Interviewer: The target is a bacterial acyl carrier protein: MTPQDIREEILDILSDIAPDDDLSELQDDKSFREQMELDSMDFLDIVMELRKRHRIQIPEEDYPNLASMNSTVEYLEPRMKDIQKV

The starting antibody Fv is: VH: EVQLVESGGGLVKPGGSLRLSCAASGFTFDPAIMHWVRQTPEKRLEWVATIAIPFGRTYFPDSVKGRFTISRDNAKNSLYLQMNSLRAEDTAVYYCAREIITEGDDPALLMDVWGQGTTVTVSS VL: DIVMTQTPLSLSVTPGQPASISCKSSQRIVNFGGDTRLNWYLQKPGQSPQLLIYYASNRYSGVPDRFSGSGSGTDFTLKISRVEAEDVGVYYCMQDFKYQYTFGGGTKVEIK

Computed backbone of the complex, before any changes:
């Protein structure tokens, strides 16, 4: 998946988790918490959904990388690309 | 084996303070969501605190909010409950419990392992 | 707060007979992914609670298949197809839909 594909996938997941939030103004360099009413359990929902949709295993020590759109896409790009290549 | 062991219970007067500890072993502690749940003398179960991941955010019911705090020390595999301004209705057996994400393609969050409990009695 | 109401308060069952326990939530407890956030616990005499059923209908590891859960929305049922002596204790439903975990009042199951 390209960085843009990953971004669109994360937006789709966020729209399911927080359907009342307006994601059209999401700033990719700011934390999700600054921009959305997300809590720790909402981040776990993102992690579980990525596993369910794409079989992506994210170890707990890496969760801080999922704080913003930019950091999330940067983290996922090599992992989604590398996992899909056999 | 997965094990949670609570300690620090005892007799305390109303208005007093008490600190409970929970020692974890047999699993990876850092990714676990940790809870305190109490059981009243009437055998009712009541959730009293959660410390979640990521970011260590804490959650409490209104009955204890502002009086109880929860913390963890991942280096020591330990969970703590600081109880202040104790009241007679805080008398209970206090359990710690872990919550984890299951393995596989259909994950779930399970509160699956509870400790043996430690007894807190608040009485004049 | 989400209130969980269990019925009956107690149940005396002849060994080998079925048992059924009801739990009702004051609001729906289904998340965005369609998971029904209702769990069942058994507390045997002198023990801490143990998980039986998660997400309304899934048996936890090692739980015998005589235990089954069902329901959706706000109405949930735990069934024991053939009650055995080791099934004695207090059964609790619990919702974990939000960061406010709430338990039912418990159902004591005895052998008569």
């Amino acid at each position: 998946m390209t960085p843009q594909d990953i971004r669109e996938e994360i937006l789709d997941i966020l729209s399911d988790i927080a359907p009342d939030d307006d994601l059209s103004e999401l700033q990719d360099d700011k934390s999700f918490r600054e921009q959305m009413e997300l809590d720790s359990m909402d981040f776990l929902d993102i992690v579980m959904e990525l596993r369910k949709r794409h079989r992506i295993q994210i170890p707990e020590e890496d969760y801080p990388n999922l704080a913003s759109m930019n950091s999330t896409v940067e983290y996922l790009e090599p992992r989604m690309k590398d996992i899909q290549k056999v | 084996e997965v094990q949670l062991v609570e300690s620090g219970g005892g007799l305390v007067k109303p208005g007093g303070s008490l600190r409970l500890s929970c020692a974890a072993s047999g699993f990876t502690f850092d990714p676990a969501i940790m809870h305190w749940v109490r059981q009243t003398p009437e055998k009712r179960l009541e959730w009293v605190a959660t410390i979640a991941i990521p970011f260590g955010r804490t959650y409490f019911p209104d009955s204890v909010k502002g009086r109880f705090t929860i913390s963890r020390d991942n280096a020591k595999n330990s969970l703590y409950l600081q109880m202040n301004s104790l009241r007679a209705e805080d008398t209970a057996v206090y359990y710690c419990a872990r919550e984890i994400i299951t393995e596989g393609d259909d994950p779930a969050l399970l509160m699956d392992v509870w400790g043996q409990g430690t007894t807190v009695t608040v009485s004049s | 707060d989400i209130v969980m109401t269990q019925t009956p308060l107690s149940l005396s069952v002849t060994p080998g007979q079925p048992a059924s326990i009801s739990c009702k939530s004051s609001q729906r407890i289904v998340n965005f992914g369609g998971d029904t956030r209702l769990n069942w616990y058994l507390q045997k005499p002198g023990q801490s609670p143990q998980l039986l059923i998660y997400y309304a209908s899934n048996r936890y590891s090692g739980v015998p298949d005589r235990f089954s859960g069902s329901g959706s929305g706000t109405d949930f049922t735990l069934k024991i197809s053939r009650v055995e002596a080791e099934d004695v204790g207090v059964y609790y439903c619990m919702q974990d839909f939000k960061y406010q975990y709430t338990f039912g009042g418990g159902t004591k199951v005895e052998i008569k």

Designer: All structures and effects discussed here are a model's predictions, unverified by measurement.

Interviewer: With H: and L: marking the antibody's heavy and light chains, each numbered sequentially, in which direction does H:D105L/H:P107A push binding?

Designer: Downward, by prediction. In CDR-H3, H:Asp105 forms a salt bridge with the target's Arg55, while H:Pro107 rests against its Met48 and Arg51. Leucine cannot pair with a charge and alanine loosens a loop, so either mutation could be responsible. The variant has no reliable pose, and the starting design remains the parent sequence.

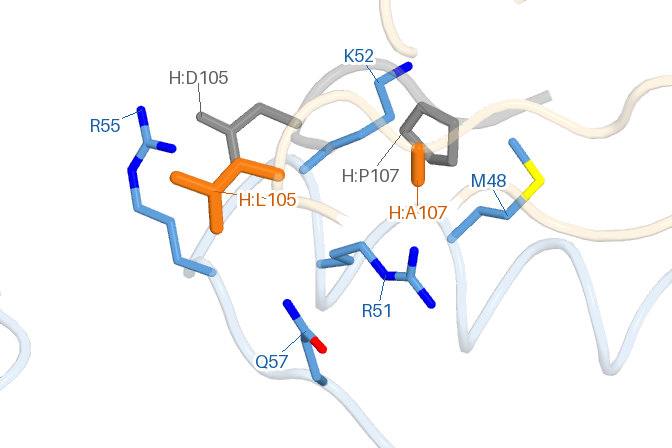
H:D105L/H:P107A near target Met48, Arg51 and Arg55, with old side chains gray, new ones orange and target residues blue. These views use one predicted model apiece and draw its polar contacts as dashes; a bond that most other predictions lack is treated as absent in the text.

Interviewer: Would you classify binding with L:F32N as increased, decreased or unchanged?

Designer: Decreased, in the model. L:Phe32 in CDR-L1 lies against target Asp16, Ile17 and Asp45. A small, polar asparagine probably cannot cover that surface as the ring does, though its placement is too uncertain to tell.

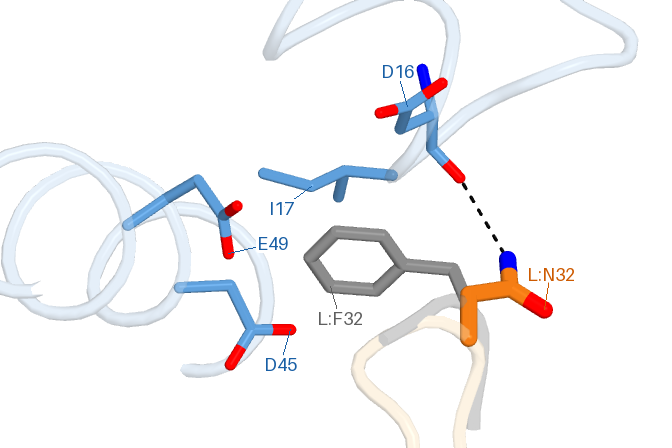
L:F32N beside target Asp16, Ile17, Asp45 and Glu49.

Interviewer: Is H:L109Q expected to keep, gain or lose binding?

Designer: It is expected to lose binding. H:Leu109 in CDR-H3 touches the target's hydrophobic Leu44 and Met48. No dependable structure emerges with glutamine, whose amide may give up water here without finding hydrogen-bond partners in return.

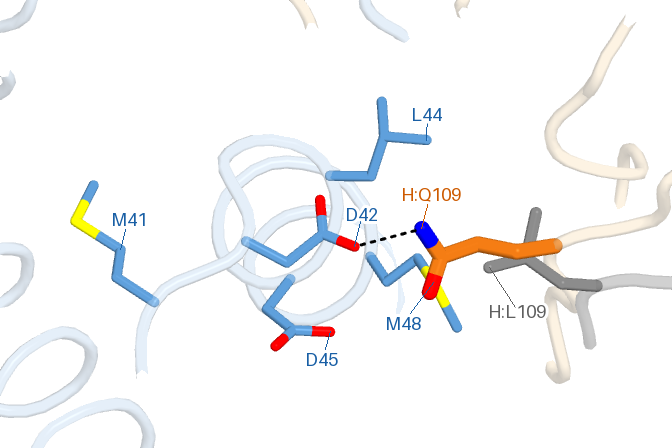
H:L109Q with target Met41, Leu44 and Met48.

Interviewer: What is the expected effect of H:I33Y?

Designer: It is expected to diminish binding. H:Ile33 in CDR-H1 sits against target Met41 and Leu44. The model cannot place the tyrosine variant with confidence, but a bulky ring with a polar tip plausibly fits this nonpolar spot less well.

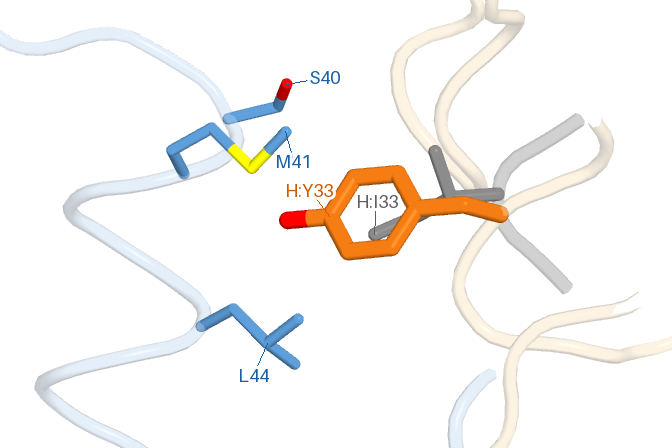
H:I33Y next to target Ser40, Met41 and Leu44.

Interviewer: Does binding survive L:G33S/L:Y99R intact?

Designer: Yes, and it is predicted to improve greatly. In CDR-L1, L:Gly33 only grazes target Lys52, whereas serine hydrogen-bonds to target Glu49 and Lys52 and adds a backbone bond to the latter. In CDR-L3, L:Tyr99 touches target Asp39 and Met41, hydrogen-bonding to Asp39 and the backbone of Met41 and Asp42. Arginine keeps only the Met41 contact, though its charge may suit those acidic neighbors.

Elsewhere, H:Ala52 meets target Met41, H:Phe55 gains contact with target Asp39 and a backbone bond to Ser40, and H:Leu109 leaves target Leu44. Neither mutation can take the credit alone, and both enter the parent sequence.

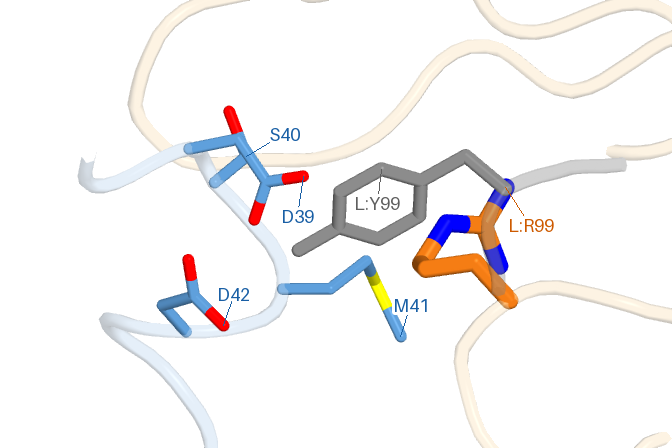
L:Y99R among target Asp39, Ser40, Met41 and Asp42.

Interviewer: Should I prioritize L:Q100P when choosing which binders to make?

Designer: No, predicted binding falls sharply. Neither glutamine nor proline at this CDR-L3 position holds a lasting contact with the target, so direct contacts do not explain it. The antibody adopts a different pose, perhaps because proline constrains the backbone beside L:Arg99.

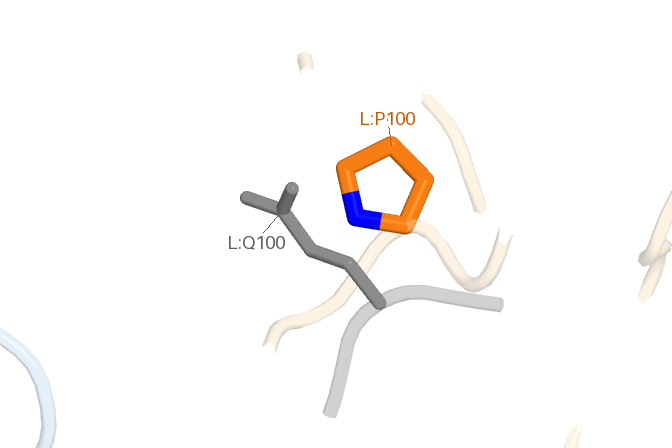
L:Q100P, with the old binder laid onto the new pose and no target residue close enough to draw.

Interviewer: Which way does H:A108G push binding?

Designer: Downward, the model suggests. Both residues merely brush target Met48 from CDR-H3. H:Ile101 gains target Val47 and H:Leu109 regains Leu44, but H:Phe55 loses target Asp39 and Phe43, and H:Asp105 no longer leans on Arg55. Glycine's flexibility may let the interface shift.

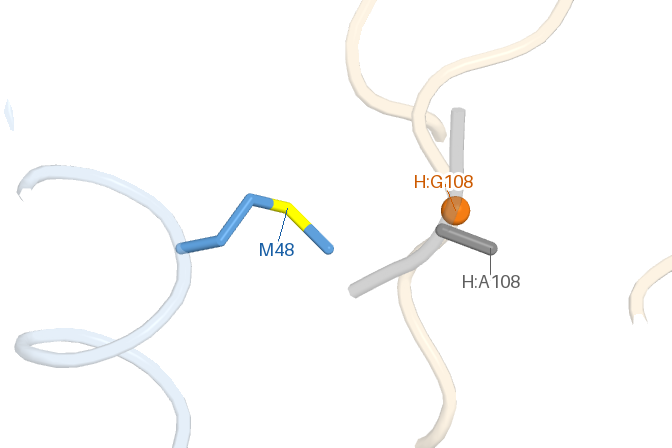
H:A108G near target Met48.

Interviewer: Is binding increased, decreased or unchanged with H:L109V?

Designer: Greatly decreased, by prediction. Valine touches target Leu44 and Met48, where leucine in the parent sequence touches just Met48. However, H:Ile33 and H:Ala52 lose target Met41 and H:Pro54 loses Ser40, while H:Phe55 picks up target Ala67. The shorter side chain, branched close to the backbone, may fit only at its neighbors' expense. Being hydrophobic seems insufficient here.

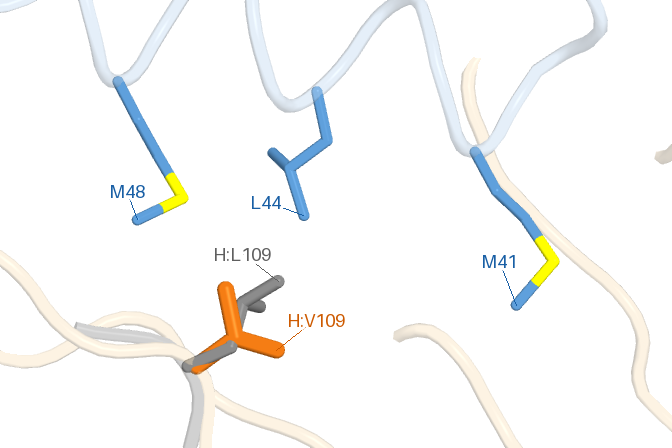
H:L109V with target Met41, Leu44 and Met48.

Interviewer: Should L:R99K keep, gain or lose binding?

Designer: It is expected to keep about the same binding. Lysine retains arginine's contact with target Met41 and adds a salt bridge to Asp39, while H:Phe55 loses its contact with that aspartate and its backbone bond to target Ser40. These changes may offset each other. Arginine stays in the parent sequence.

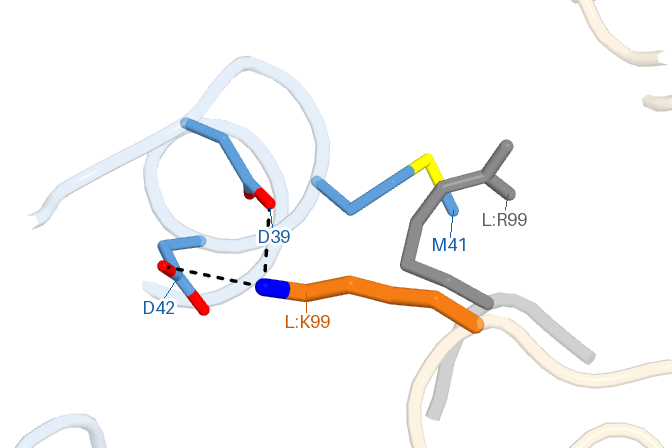
L:R99K beside target Asp39, Met41 and Asp42.

Interviewer: In short, what should H:L109D do to binding?

Designer: It is expected to diminish it severely. The leucine lying against target Met48 becomes a short, charged residue, and no trustworthy pose results. Burying a carboxylate against a nonpolar surface is costly. Taken with glutamine and valine, this suggests that both leucine's shape and its hydrophobicity matter.

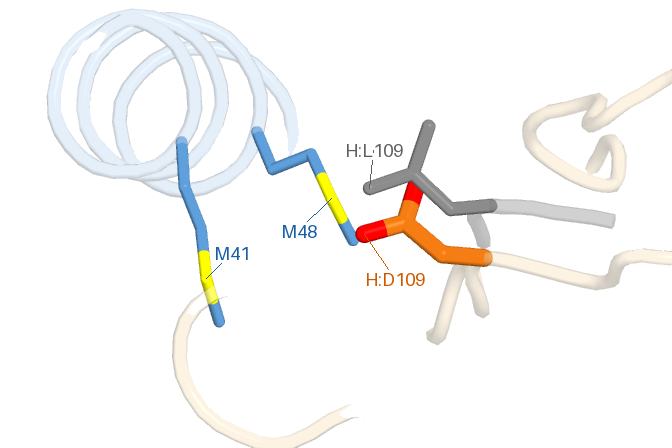
H:L109D near target Met41 and Met48.

Interviewer: Does binding come through L:F32Y intact?

Designer: No, it weakens in the model. In the parent sequence, L:Phe32 covers target Asp16, Ile17, Asp45 and Glu49. Tyrosine adds a hydrogen bond to Glu49 but gives up Asp45. Although H:Arg57 gains target Arg33, H:Pro54 and H:Phe55 lose links to target Ser40 and Asp39. The new bond apparently does not repay the wider disturbance.

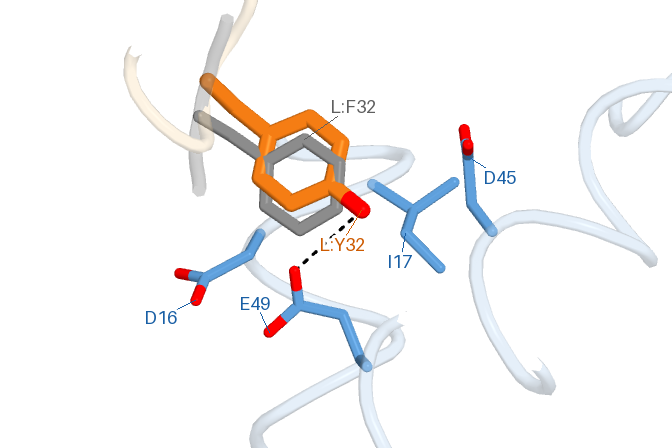
L:F32Y beside target Asp16, Ile17, Asp45 and Glu49.

Interviewer: Does H:I33F deserve priority?

Designer: No, computed binding falls. Isoleucine reaches target Met41 and Leu44, but phenylalanine keeps only Leu44. In nearby CDR-H2, H:Ala52, H:Ile53 and H:Pro54 lose target Met41, Leu44 and Ser40 respectively, though some contacts form elsewhere. As with tyrosine, the ring is probably too bulky.

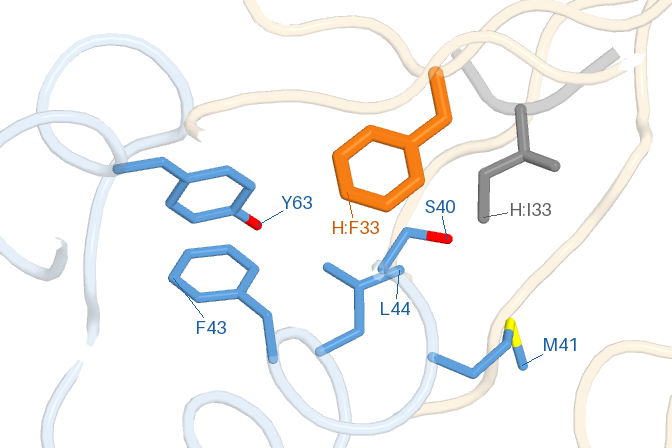
H:I33F with target Ser40, Met41, Phe43, Leu44 and Tyr63.

Interviewer: In which direction does H:D105H/H:P107Y move binding?

Designer: Steeply downward, by prediction. The pair removes the acid that bridges to target Arg55 and the proline nestled against target Met48, Arg51 and Lys52. The new arrangement is uncertain. Lost charge pairing, added bulk or an altered loop could each contribute, and this trial cannot separate them.

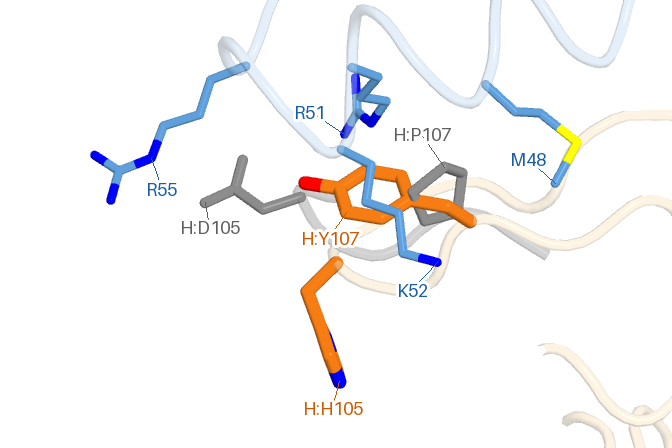
H:D105H/H:P107Y near target Met48, Arg51, Lys52 and Arg55.

Interviewer: How would you classify binding after H:D30S?

Designer: Increased, in the model. H:Asp30 in CDR-H1 has no stable partner on the target. Serine hydrogen-bonds to target Glu60, and H:Arg57 gains a backbone bond to target Ser40. A neutral hydroxyl likely suits the glutamate better than another negative charge does. This mutation joins the parent sequence.

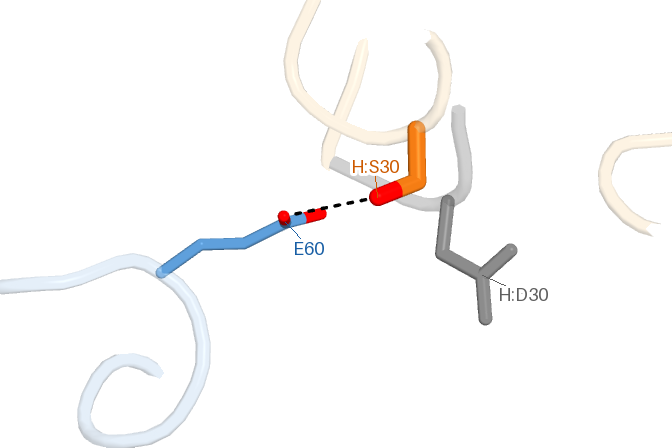
H:D30S next to target Glu60.

Interviewer: Is H:R57D likely to keep, gain or lose binding?

Designer: It is predicted to gain a great deal. H:Arg57 in CDR-H2 offers only its backbone bond to target Ser40. Aspartate settles against target Asp39 and Ser40, hydrogen-bonding to both the side chain and backbone of that serine, while H:Ala52 loses target Met41.

The serine begins a helix, where exposed backbone amides often welcome a carboxylate, which may explain why an acid works so close to Asp39. Removing arginine may also ease repulsion from target Arg33. The mutation is carried forward.

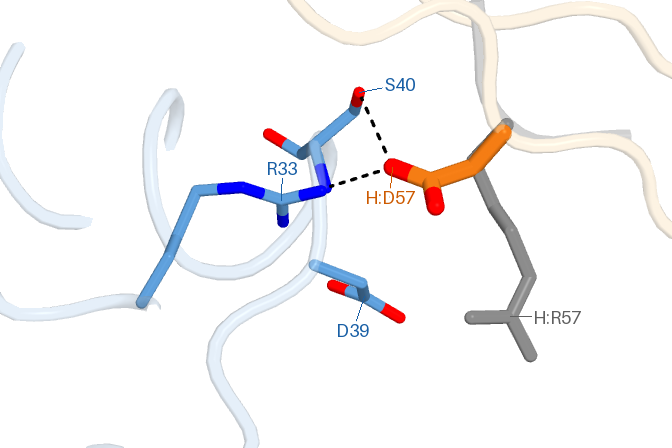
H:R57D among target Arg33, Asp39 and Ser40.

Interviewer: What effect is expected from H:P31V?

Designer: Essentially none on predicted binding. Proline and valine both rest against target Glu60 from CDR-H1, although H:Ser30 loses its hydrogen bond to that residue. This hints that serine's benefit comes partly from removing the aspartate. The parent sequence keeps proline.

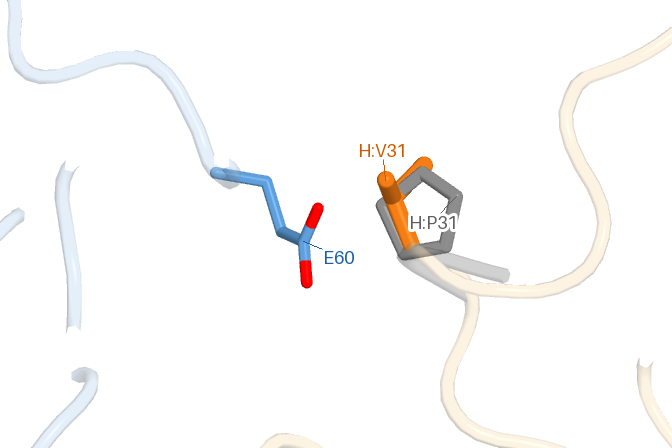
H:P31V next to target Glu60.

Interviewer: Does binding survive H:G104W intact?

Designer: Yes, it is modelled as about the same. Either residue bonds to target Arg51 through the CDR-H3 backbone, which may be why the side chain matters little. H:Ile101 gains contact with target Leu44 and H:Glu103 a backbone bond to target Gln57, without evident benefit. Glycine stays.

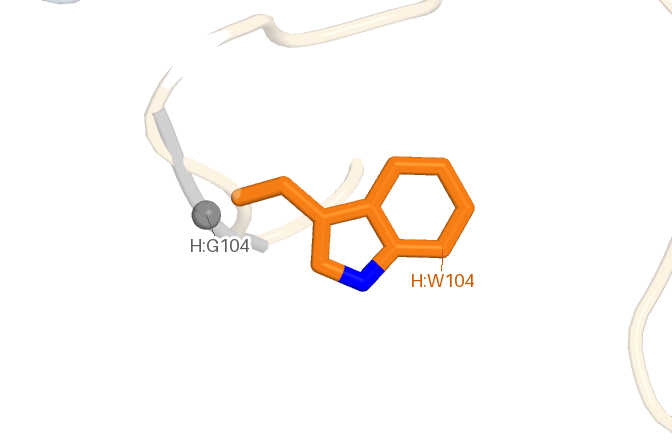
H:G104W, with no target residue close enough to draw.

Interviewer: Which design ranks highest overall?

Designer: The one carrying H:D30S/H:R57D/L:G33S/L:Y99R, which has a confidently modelled interface and far better predicted binding than the start: VH: EVQLVESGGGLVKPGGSLRLSCAASGFTFSPAIMHWVRQTPEKRLEWVATIAIPFGDTYFPDSVKGRFTISRDNAKNSLYLQMNSLRAEDTAVYYCAREIITEGDDPALLMDVWGQGTTVTVSS VL: DIVMTQTPLSLSVTPGQPASISCKSSQRIVNFSGDTRLNWYLQKPGQSPQLLIYYASNRYSGVPDRFSGSGSGTDFTLKISRVEAEDVGVYYCMQDFKRQYTFGGGTKVEIK

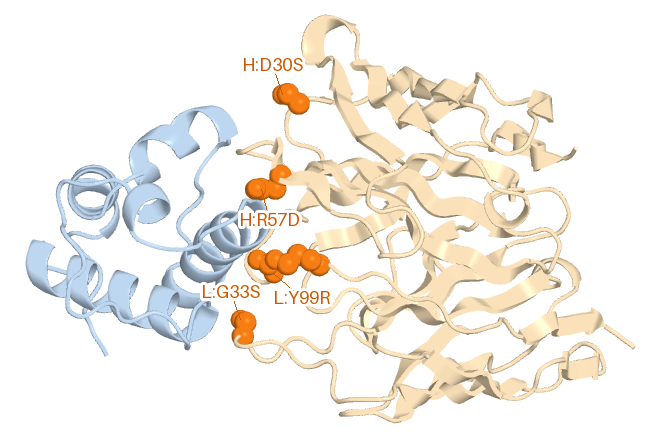
The whole final complex, with the target pale blue, the binder pale orange and side chains that differ from the start as orange spheres.

Interviewer: What does this target want from a binder?

Designer: The predictions favor a closely fitted nonpolar center over the target's Met41, Leu44 and Met48, especially H:Ile33 and H:Leu109, supported by H:Ile53, H:Ile101 and H:Pro107. On the flanks, H:Pro54 and H:Phe55 cover target Phe43, and L:Phe32 lays a plain aromatic ring across target Ile17 and nearby acids.

Around that center, they favor matched polar partners: H:Asp57 for target Ser40, H:Ser30 for Glu60 and H:Asp105 for Arg55, though the last is only ever changed together with H:Pro107. L:Ser33 and L:Arg99 are favored as a pair. In the final model, the serine bonds to target Glu49 and Lys52, and the arginine forms salt bridges with target Asp39 and Asp42. Lysine does about as well in place of that arginine, and H:Val31 and H:Trp104 are tolerated.

The predictions argue against aromatic rings at H:33, polar or shorter residues at H:109, asparagine or tyrosine at L:32, and replacing H:Asp105 and H:Pro107 together. They also disfavor glycine at H:108 and proline at L:100, where loop shape seems to matter despite little direct contact with the target.